The target is the winged helix-turn-helix domain-containing protein from Halorutilus salinus.

Target sequence: MSEAETKGDTEPYAEDSVLTAVFGNHAEPKILAALLSEPDQDMNVTRIAELAGVSRKTVYEHLDRFVELGLVEQPREVAGSKMYVIDTEDDAAEKLADFEWGMIDRVAELRE

Starting minibinder sequence: SREERTARRILRRISPRHALRLALFVARRLASEEELAEPIRLIAGDDEPRSKAGPEEAKRRREDRLVRAHMQLRRRIDRKRRERRAAQ

Predicted starting complex, target first:
Amino acid sequence: MSEAETKGDTEPYAEDSVLTAVFGNHAEPKILAALLSEPDQDMNVTRIAELAGVSRKTVYEHLDRFVELGLVEQPREVAGSKMYVIDTEDDAAEKLADFEWGMIDRVAELRE
Amino acid sequence: SREERTARRILRRISPRHALRLALFVARRLASEEELAEPIRLIAGDDEPRSKAGPEEAKRRREDRLVRAHMQLRRRIDRKRRERRAAQ
């Protein structure tokens, strides 16, 4: 029986992020939170969708804009798949992470 | 300590995964690889001895380890931010 594949985690990682706590459970903060959570590992769209807790279609709808804005690096192809990663050298990406860091204590307090 | 209580609150209410990955993201632009080596090791847990003490003790040991990692990362971030402000 090849259905030994786990269902995986029942909670998408983006739902617990500081960005979604501040801006709501919308596609854009979810996708950005997923990308910021894996800054050292480029990911295909399927993996980004899993972490963000949104459909692959939804990731496609927003991802090109993040690339055009410079938040996400121009994708590379690896074995025929486009791979995306947050641009850790970009000033806006750094400031977004600094914003999350500046809010983390406040978000934790609200979740009492 | 106050720092320990703060770190424990964050890890319980935000989650260890998001809080530690965010701290690493921020700290990597401020601190050297040497300064980050121990918090990264603590997050990974590769050196932790295997134990038959049971799941409750294992959970407590992991939580304490991750709290230490977060405290170390927060201290690095706070120190480097003070240095930036002083240099303006």

All structures and binding effects described here are computed predictions, not experimental findings.

The first design carries p.Arg29Lys in the binder's second helix, where arginine forms a salt bridge with target Glu94 and a hydrogen bond to the backbone of target Thr88. Predicted affinity roughly matches that of the template, the best design so far, which for now is the starting sequence. Lysine keeps the hydrogen bond and still touches Glu94, so the lost salt bridge seems to matter little. The mutation is not kept.

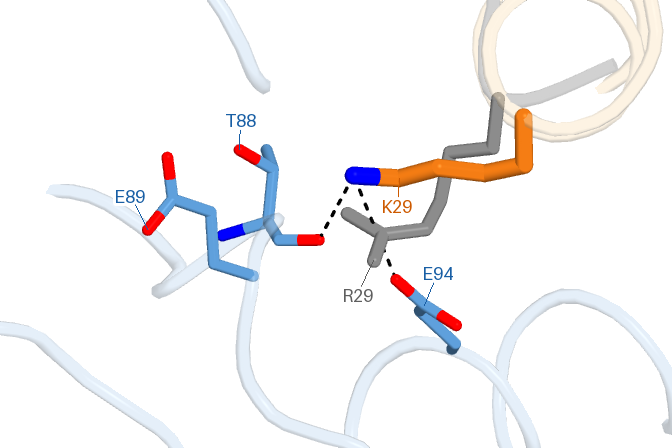
Binder p.Arg29Lys near target Thr88 and Glu94, with the old side chain gray, the new one orange and target residues blue. The close-ups each come from a single predicted structure, whose polar contacts are dashed; the text goes by what most predictions agree on, which may be fewer bonds.

Mutation p.Ser15Phe alters a binder loop residue that has no steady contact with the target. The modelled interaction loses strength against the template. Phenylalanine reaches target Gly8, Asp9 and Tyr13, so added contact is not enough; a large hydrophobic ring may suit this partly acidic stretch poorly. Serine stays.

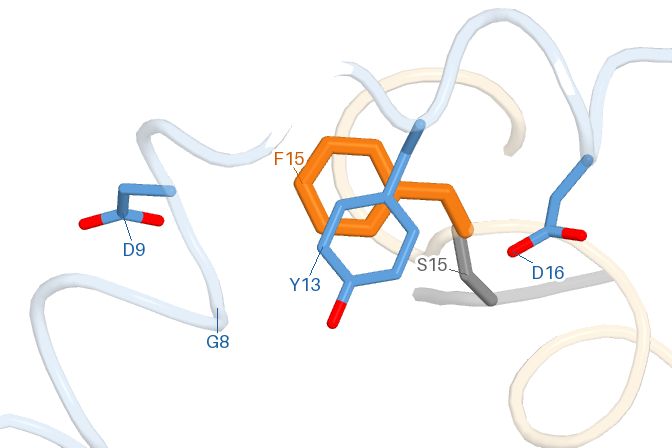
Binder p.Ser15Phe beside target Gly8, Asp9, Tyr13 and Asp16.

With p.Val26Thr, the change falls on a second-helix valine that rests against target Ala97 and Trp101. Predicted binding goes down. Threonine retains only the Trp101 contact. It has nearly the shape of valine but trades a methyl for a hydroxyl, which is probably costly to bury against a nonpolar surface. Valine is retained.

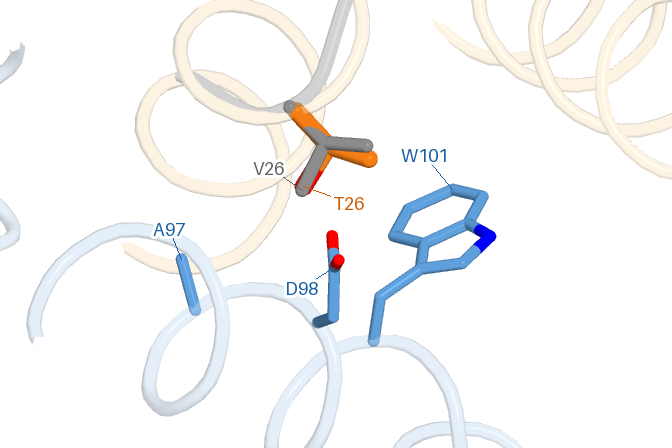
Binder p.Val26Thr with target Ala97, Asp98 and Trp101.

The next design combines p.Arg74Gln and p.Ile77Lys in the binder's fourth helix. Both original residues lie against target Trp101, and the arginine also pairs with target Asp105. Predicted affinity falls far below the template's, and the binder can no longer be placed reliably. Removing a salt bridge and putting a charge beside the tryptophan could each do harm, but their effects cannot be separated. Both are dropped.

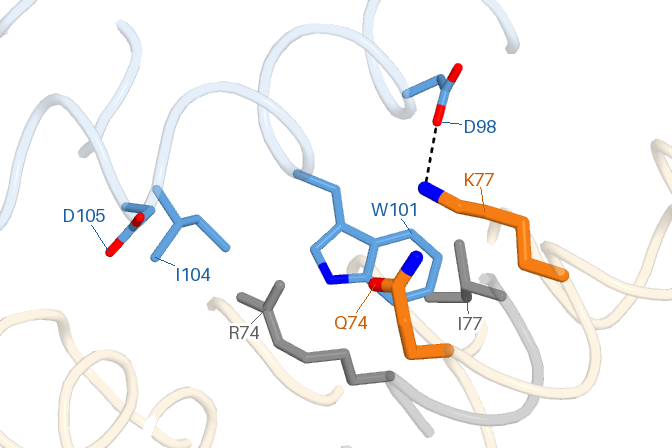
Binder p.Arg74Gln and p.Ile77Lys with target Asp98, Trp101, Ile104 and Asp105.

Mutation p.Ala23Val enlarges a second-helix alanine that also touches target Trp101. The computed interaction loses a great deal of strength. No dependable binding arrangement emerges, so there are no new contacts to inspect. The space here may fit only a methyl group, with a branched side chain crowding the tryptophan or the binder's own helices. Alanine stays.

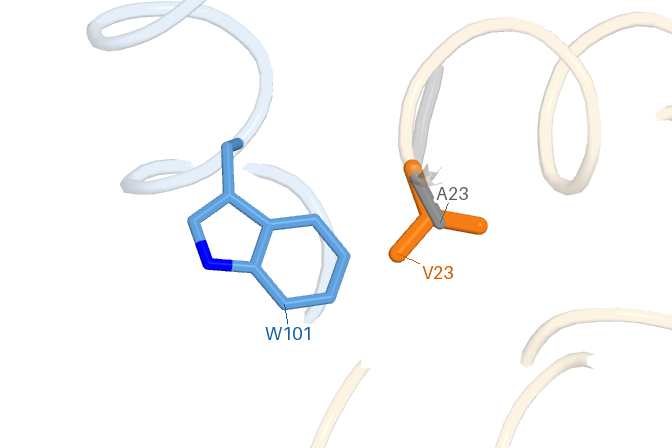
Binder p.Ala23Val next to target Trp101.

In the fourth helix, p.His70Phe replaces another of the binder residues around target Trp101. Predicted binding goes up. Phenylalanine keeps that contact and extends to target Ile104, while binder Arg81 also settles against the tryptophan. A nonpolar ring probably covers this hydrophobic patch better than the smaller, polar histidine. This design becomes the template.

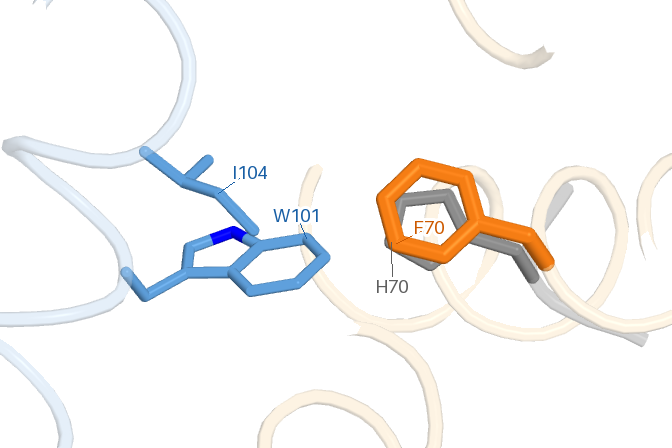
Binder p.His70Phe with target Trp101 and Ile104.

Mutation p.Ile14Phe sits in the binder's first helix, where isoleucine nestles among target Val18, Ile104, Val107 and Ala108. The variant's predicted affinity is lower than the template's. The ring keeps these partners and adds target Ser17, but binder His18 loses its hydrogen bond to the backbone of target Tyr13 and its contact with target Asp16. The extra bulk seems to disturb its neighbors, and the template is unchanged.

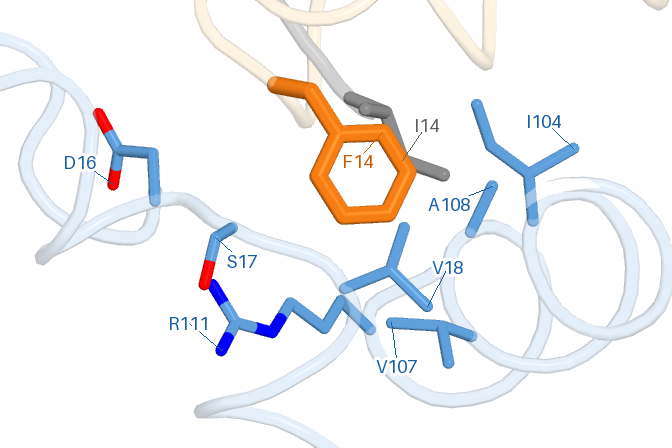
Binder p.Ile14Phe among target Ser17, Val18, Ile104, Val107 and Ala108.

Earlier in the same helix, p.Arg9Lys replaces an arginine with no lasting target contact in the current template. The modelled interaction keeps about the same strength. Lysine forms a salt bridge with target Glu109, but such a pair at an exposed edge probably gains little, since water already solvates both charges well. Arginine remains.

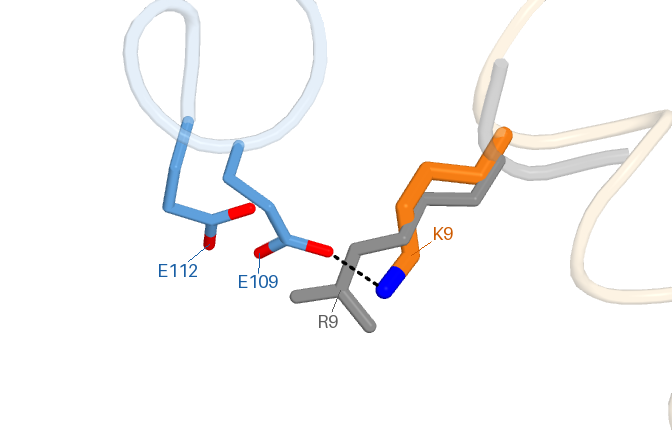
Binder p.Arg9Lys near target Glu109 and Glu112.

Mutations p.His18Trp and p.Arg74Pro come together. Binder His18, in the second helix, hydrogen-bonds to the backbone of target Tyr13 and touches target Asp16 and Ser17, while binder Arg74 engages target Trp101 and Asp105. Predicted binding goes down sharply, and the placement of the binder becomes uncertain. Tryptophan may be too large for its site, and proline both removes a salt bridge and tends to break helices. Either could be responsible, and neither is kept.

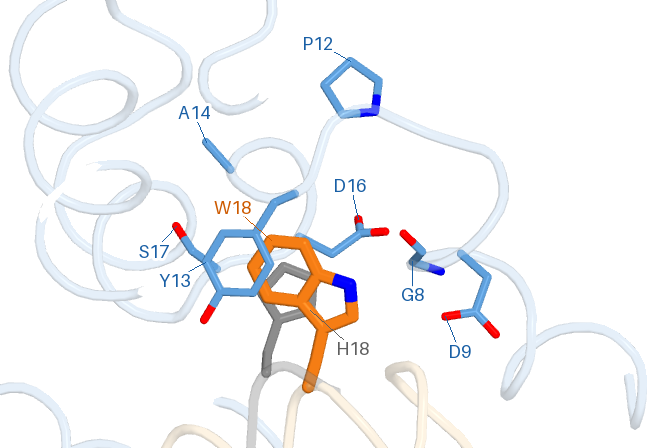
Binder p.His18Trp, with the variant laid onto the earlier design's pose, near target Tyr13, Asp16 and Ser17.

Mutation p.Arg21Lys changes a second-helix arginine that, in this template, leans on target Tyr13. Predicted affinity is about level with the template's. Lysine keeps that contact, touches target Ser37 and forms a salt bridge with target Glu38. Either long, positive side chain appears to serve here, and the template keeps arginine.

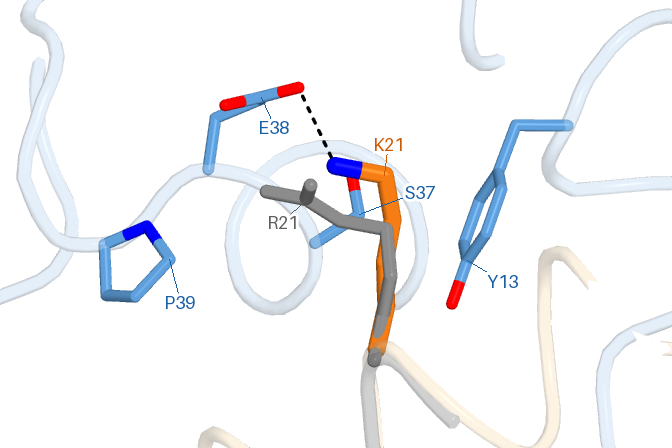
Binder p.Arg21Lys with target Tyr13, Ser37 and Glu38.

With p.Phe70Leu, attention returns to the binder ring that spans target Trp101 and Ile104. The computed interaction is weaker than the template's. Leucine touches only Trp101, as histidine did, and binder Arg81 loses its contact with the tryptophan. Together, the residues tried here suggest that being hydrophobic is not sufficient and that reaching Ile104 matters. Phenylalanine stays.

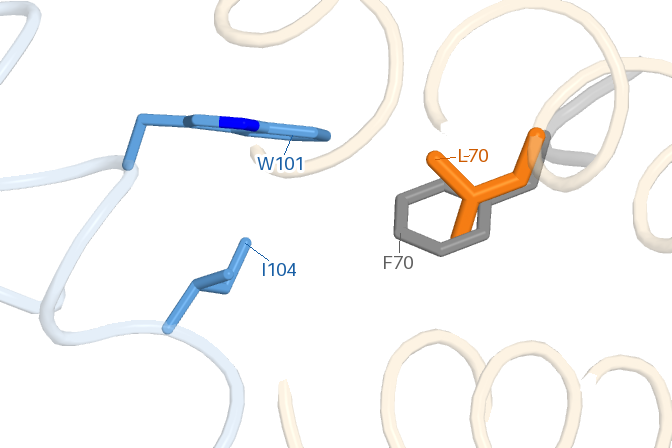
Binder p.Phe70Leu beside target Trp101 and Ile104.

The next design pairs p.Glu63Asn with p.Asp78Glu in the fourth helix. Binder Glu63 has no regular partner on the target, and binder Asp78 only grazes target Trp101. Predicted binding decreases. Asn63 still makes no steady contact, while the longer Glu78 hydrogen-bonds to Trp101. Elsewhere, binder His18 loses its bond to target Tyr13, and binder Arg13 its salt bridge with target Glu112. The contacts do not reveal which mutation is responsible, and both are discarded.

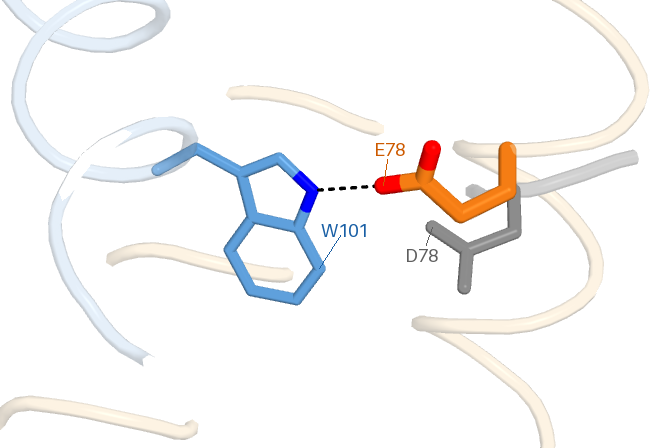
Binder p.Asp78Glu next to target Trp101.

Mutations p.Phe25Met and p.Ile77Arg alter the second and fourth helices. The binder's phenylalanine lies against target Leu36, Pro39 and Ala97, and its isoleucine against target Trp101. Predicted affinity drops far below the template's. Methionine keeps the ring's partners and adds target Thr88; arginine still touches Trp101, but binder Arg81 no longer does. This design and the earlier one with Lys77 both put a charge beside the tryptophan, which casts suspicion on that change, though neither tests it alone. The template stands.

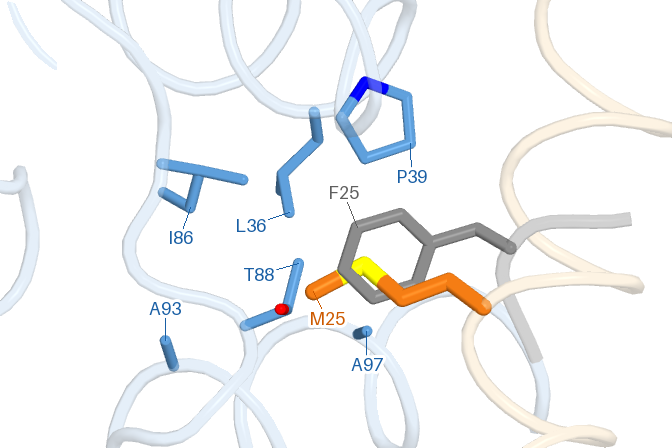
Binder p.Phe25Met with target Leu36, Pro39, Thr88 and Ala97.

In the second helix, p.His18Tyr is combined with p.Leu22Ile. The binder's histidine holds the backbone of target Tyr13, and its leucine contacts target Ala97, Glu100 and Trp101. The modelled interaction loses strength. Tyrosine gives up the backbone bond, lies against target Ser17, Val18, Ala33 and Ser37, and hydrogen-bonds to Glu100, while isoleucine loses Ala97. The new contacts may not repay those lost, but this design cannot apportion the effect. Neither mutation is carried forward.

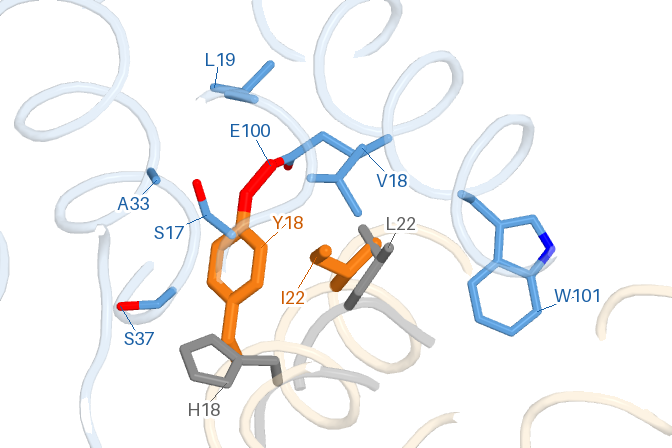
Binder p.His18Tyr and p.Leu22Ile with target Ser17, Val18, Ala33, Ser37, Glu100 and Trp101.

Mutations p.Ile14Val and p.Phe25Leu shrink two hydrophobic binder residues. Ile14 meets target Val18, Ile104, Val107 and Ala108, and Phe25 meets target Leu36, Pro39 and Ala97. Predicted binding rises. Valine touches just Ile104 and Ala108, while leucine keeps all the ring's partners. Binder Leu22 trades target Ala97 for Ile104, and binder Arg17 gains a salt bridge with target Asp9 and a hydrogen bond to the backbone of target Pro12. Smaller side chains may let the helices seat better, although neither mutation can take sole credit. Both enter the template.

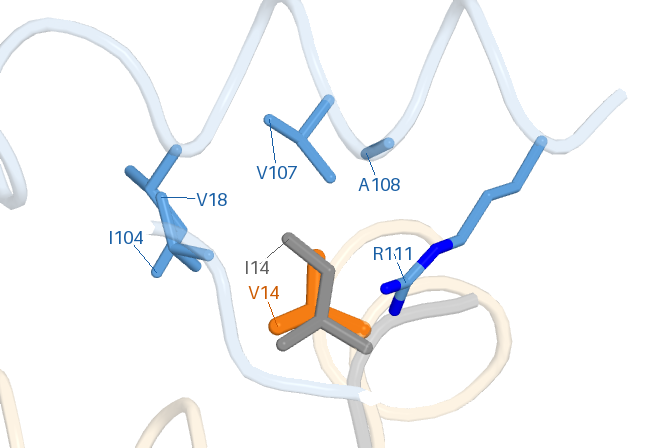
Binder p.Ile14Val among target Val18, Ile104, Val107 and Ala108.

Mutation p.His18Tyr now appears alone, again replacing the histidine that bonds to the backbone of target Tyr13. Predicted affinity decreases relative to the new template. Tyrosine again exchanges that bond for one to target Glu100. The binder shifts on the target, and its Arg17 loses its links to target Asp9, Glu11 and Pro12. The longer ring probably cannot fit without displacing the binder, so histidine is retained.

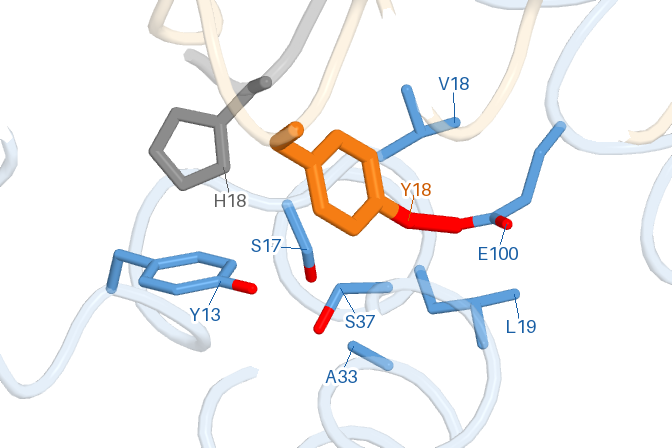
Binder p.His18Tyr near target Tyr13, Ser17, Ala33, Ser37 and Glu100.

In the first helix, p.Ile10Lys replaces a binder isoleucine that rests on target Ile104. The computed interaction becomes much weaker. Lysine touches target Ala108 and forms a salt bridge with target Asp105, but it leaves Ile104, as does binder Val14. An exposed charge pair is probably poor compensation for uncovering this hydrophobic residue. Isoleucine stays.

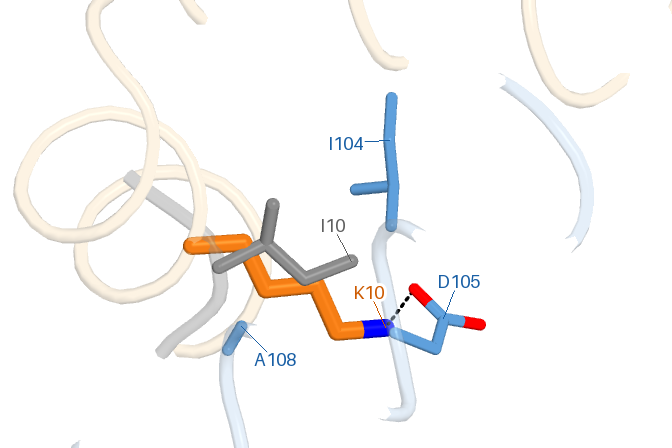
Binder p.Ile10Lys with target Ile104, Asp105 and Ala108.

Mutation p.Arg13Tyr changes a first-helix arginine that lies along target Ala108, Arg111 and Glu112. Its backbone hydrogen-bonds to Arg111, and its side chain pairs with Glu112. Predicted binding goes up. Tyrosine keeps the same neighbors and the backbone bond, without the salt bridge. The contacts alone do not explain the gain, but a neutral ring may offer a firmer surface and avoid repulsion from Arg111. This design becomes the template.

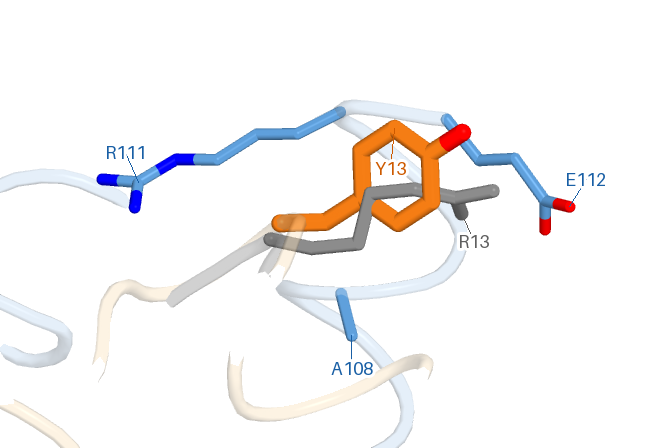
Binder p.Arg13Tyr against target Ala108, Arg111 and Glu112.

That design is the best overall, carrying p.Arg13Tyr, p.Ile14Val, p.Phe25Leu and p.His70Phe. It is predicted to bind far better than the starting sequence, and its interface is modelled with confidence.

Final sequence: SREERTARRILRYVSPRHALRLALLVARRLASEEELAEPIRLIAGDDEPRSKAGPEEAKRRREDRLVRAFMQLRRRIDRKRRERRAAQ

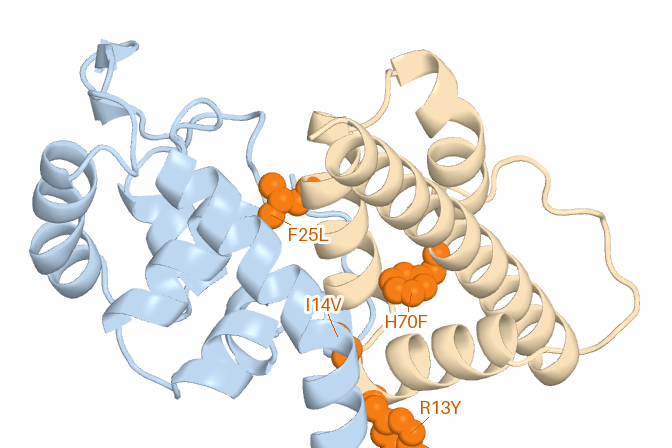
The whole final complex, with the target pale blue, the binder pale orange and the side chains that differ from the start as orange spheres.

Above all, the predictions favor close, mostly nonpolar cover for target Trp101 and Ile104. On the binder, this means a small alanine at 23, aliphatic residues at 10, 22, 26 and 77, and a phenylalanine at 70 that reaches both. Valine at 14 and leucine at 25, favored as a pair, serve the patches around target Ala108 and target Leu36.

Around this core, the predictions favor tyrosine at binder position 13, against the end of the target's last helix, and histidine at 18, bonded to the backbone of target Tyr13. Binder arginines 28, 29, 74 and 81 meet target Asp40, Glu94, Asp105 and Asp98, respectively, though only position 29 is tested alone. Lysine does about as well as arginine at 9, 21 and 29.

The predictions argue against extra bulk at binder positions 14, 15, 18 and 23, a charge at 10 and a hydroxyl at 26, and less certainly against a charge at 77 or losing the arginine at 74. They favor a snug hydrophobic fit over added salt bridges or hydrogen bonds that disturb it.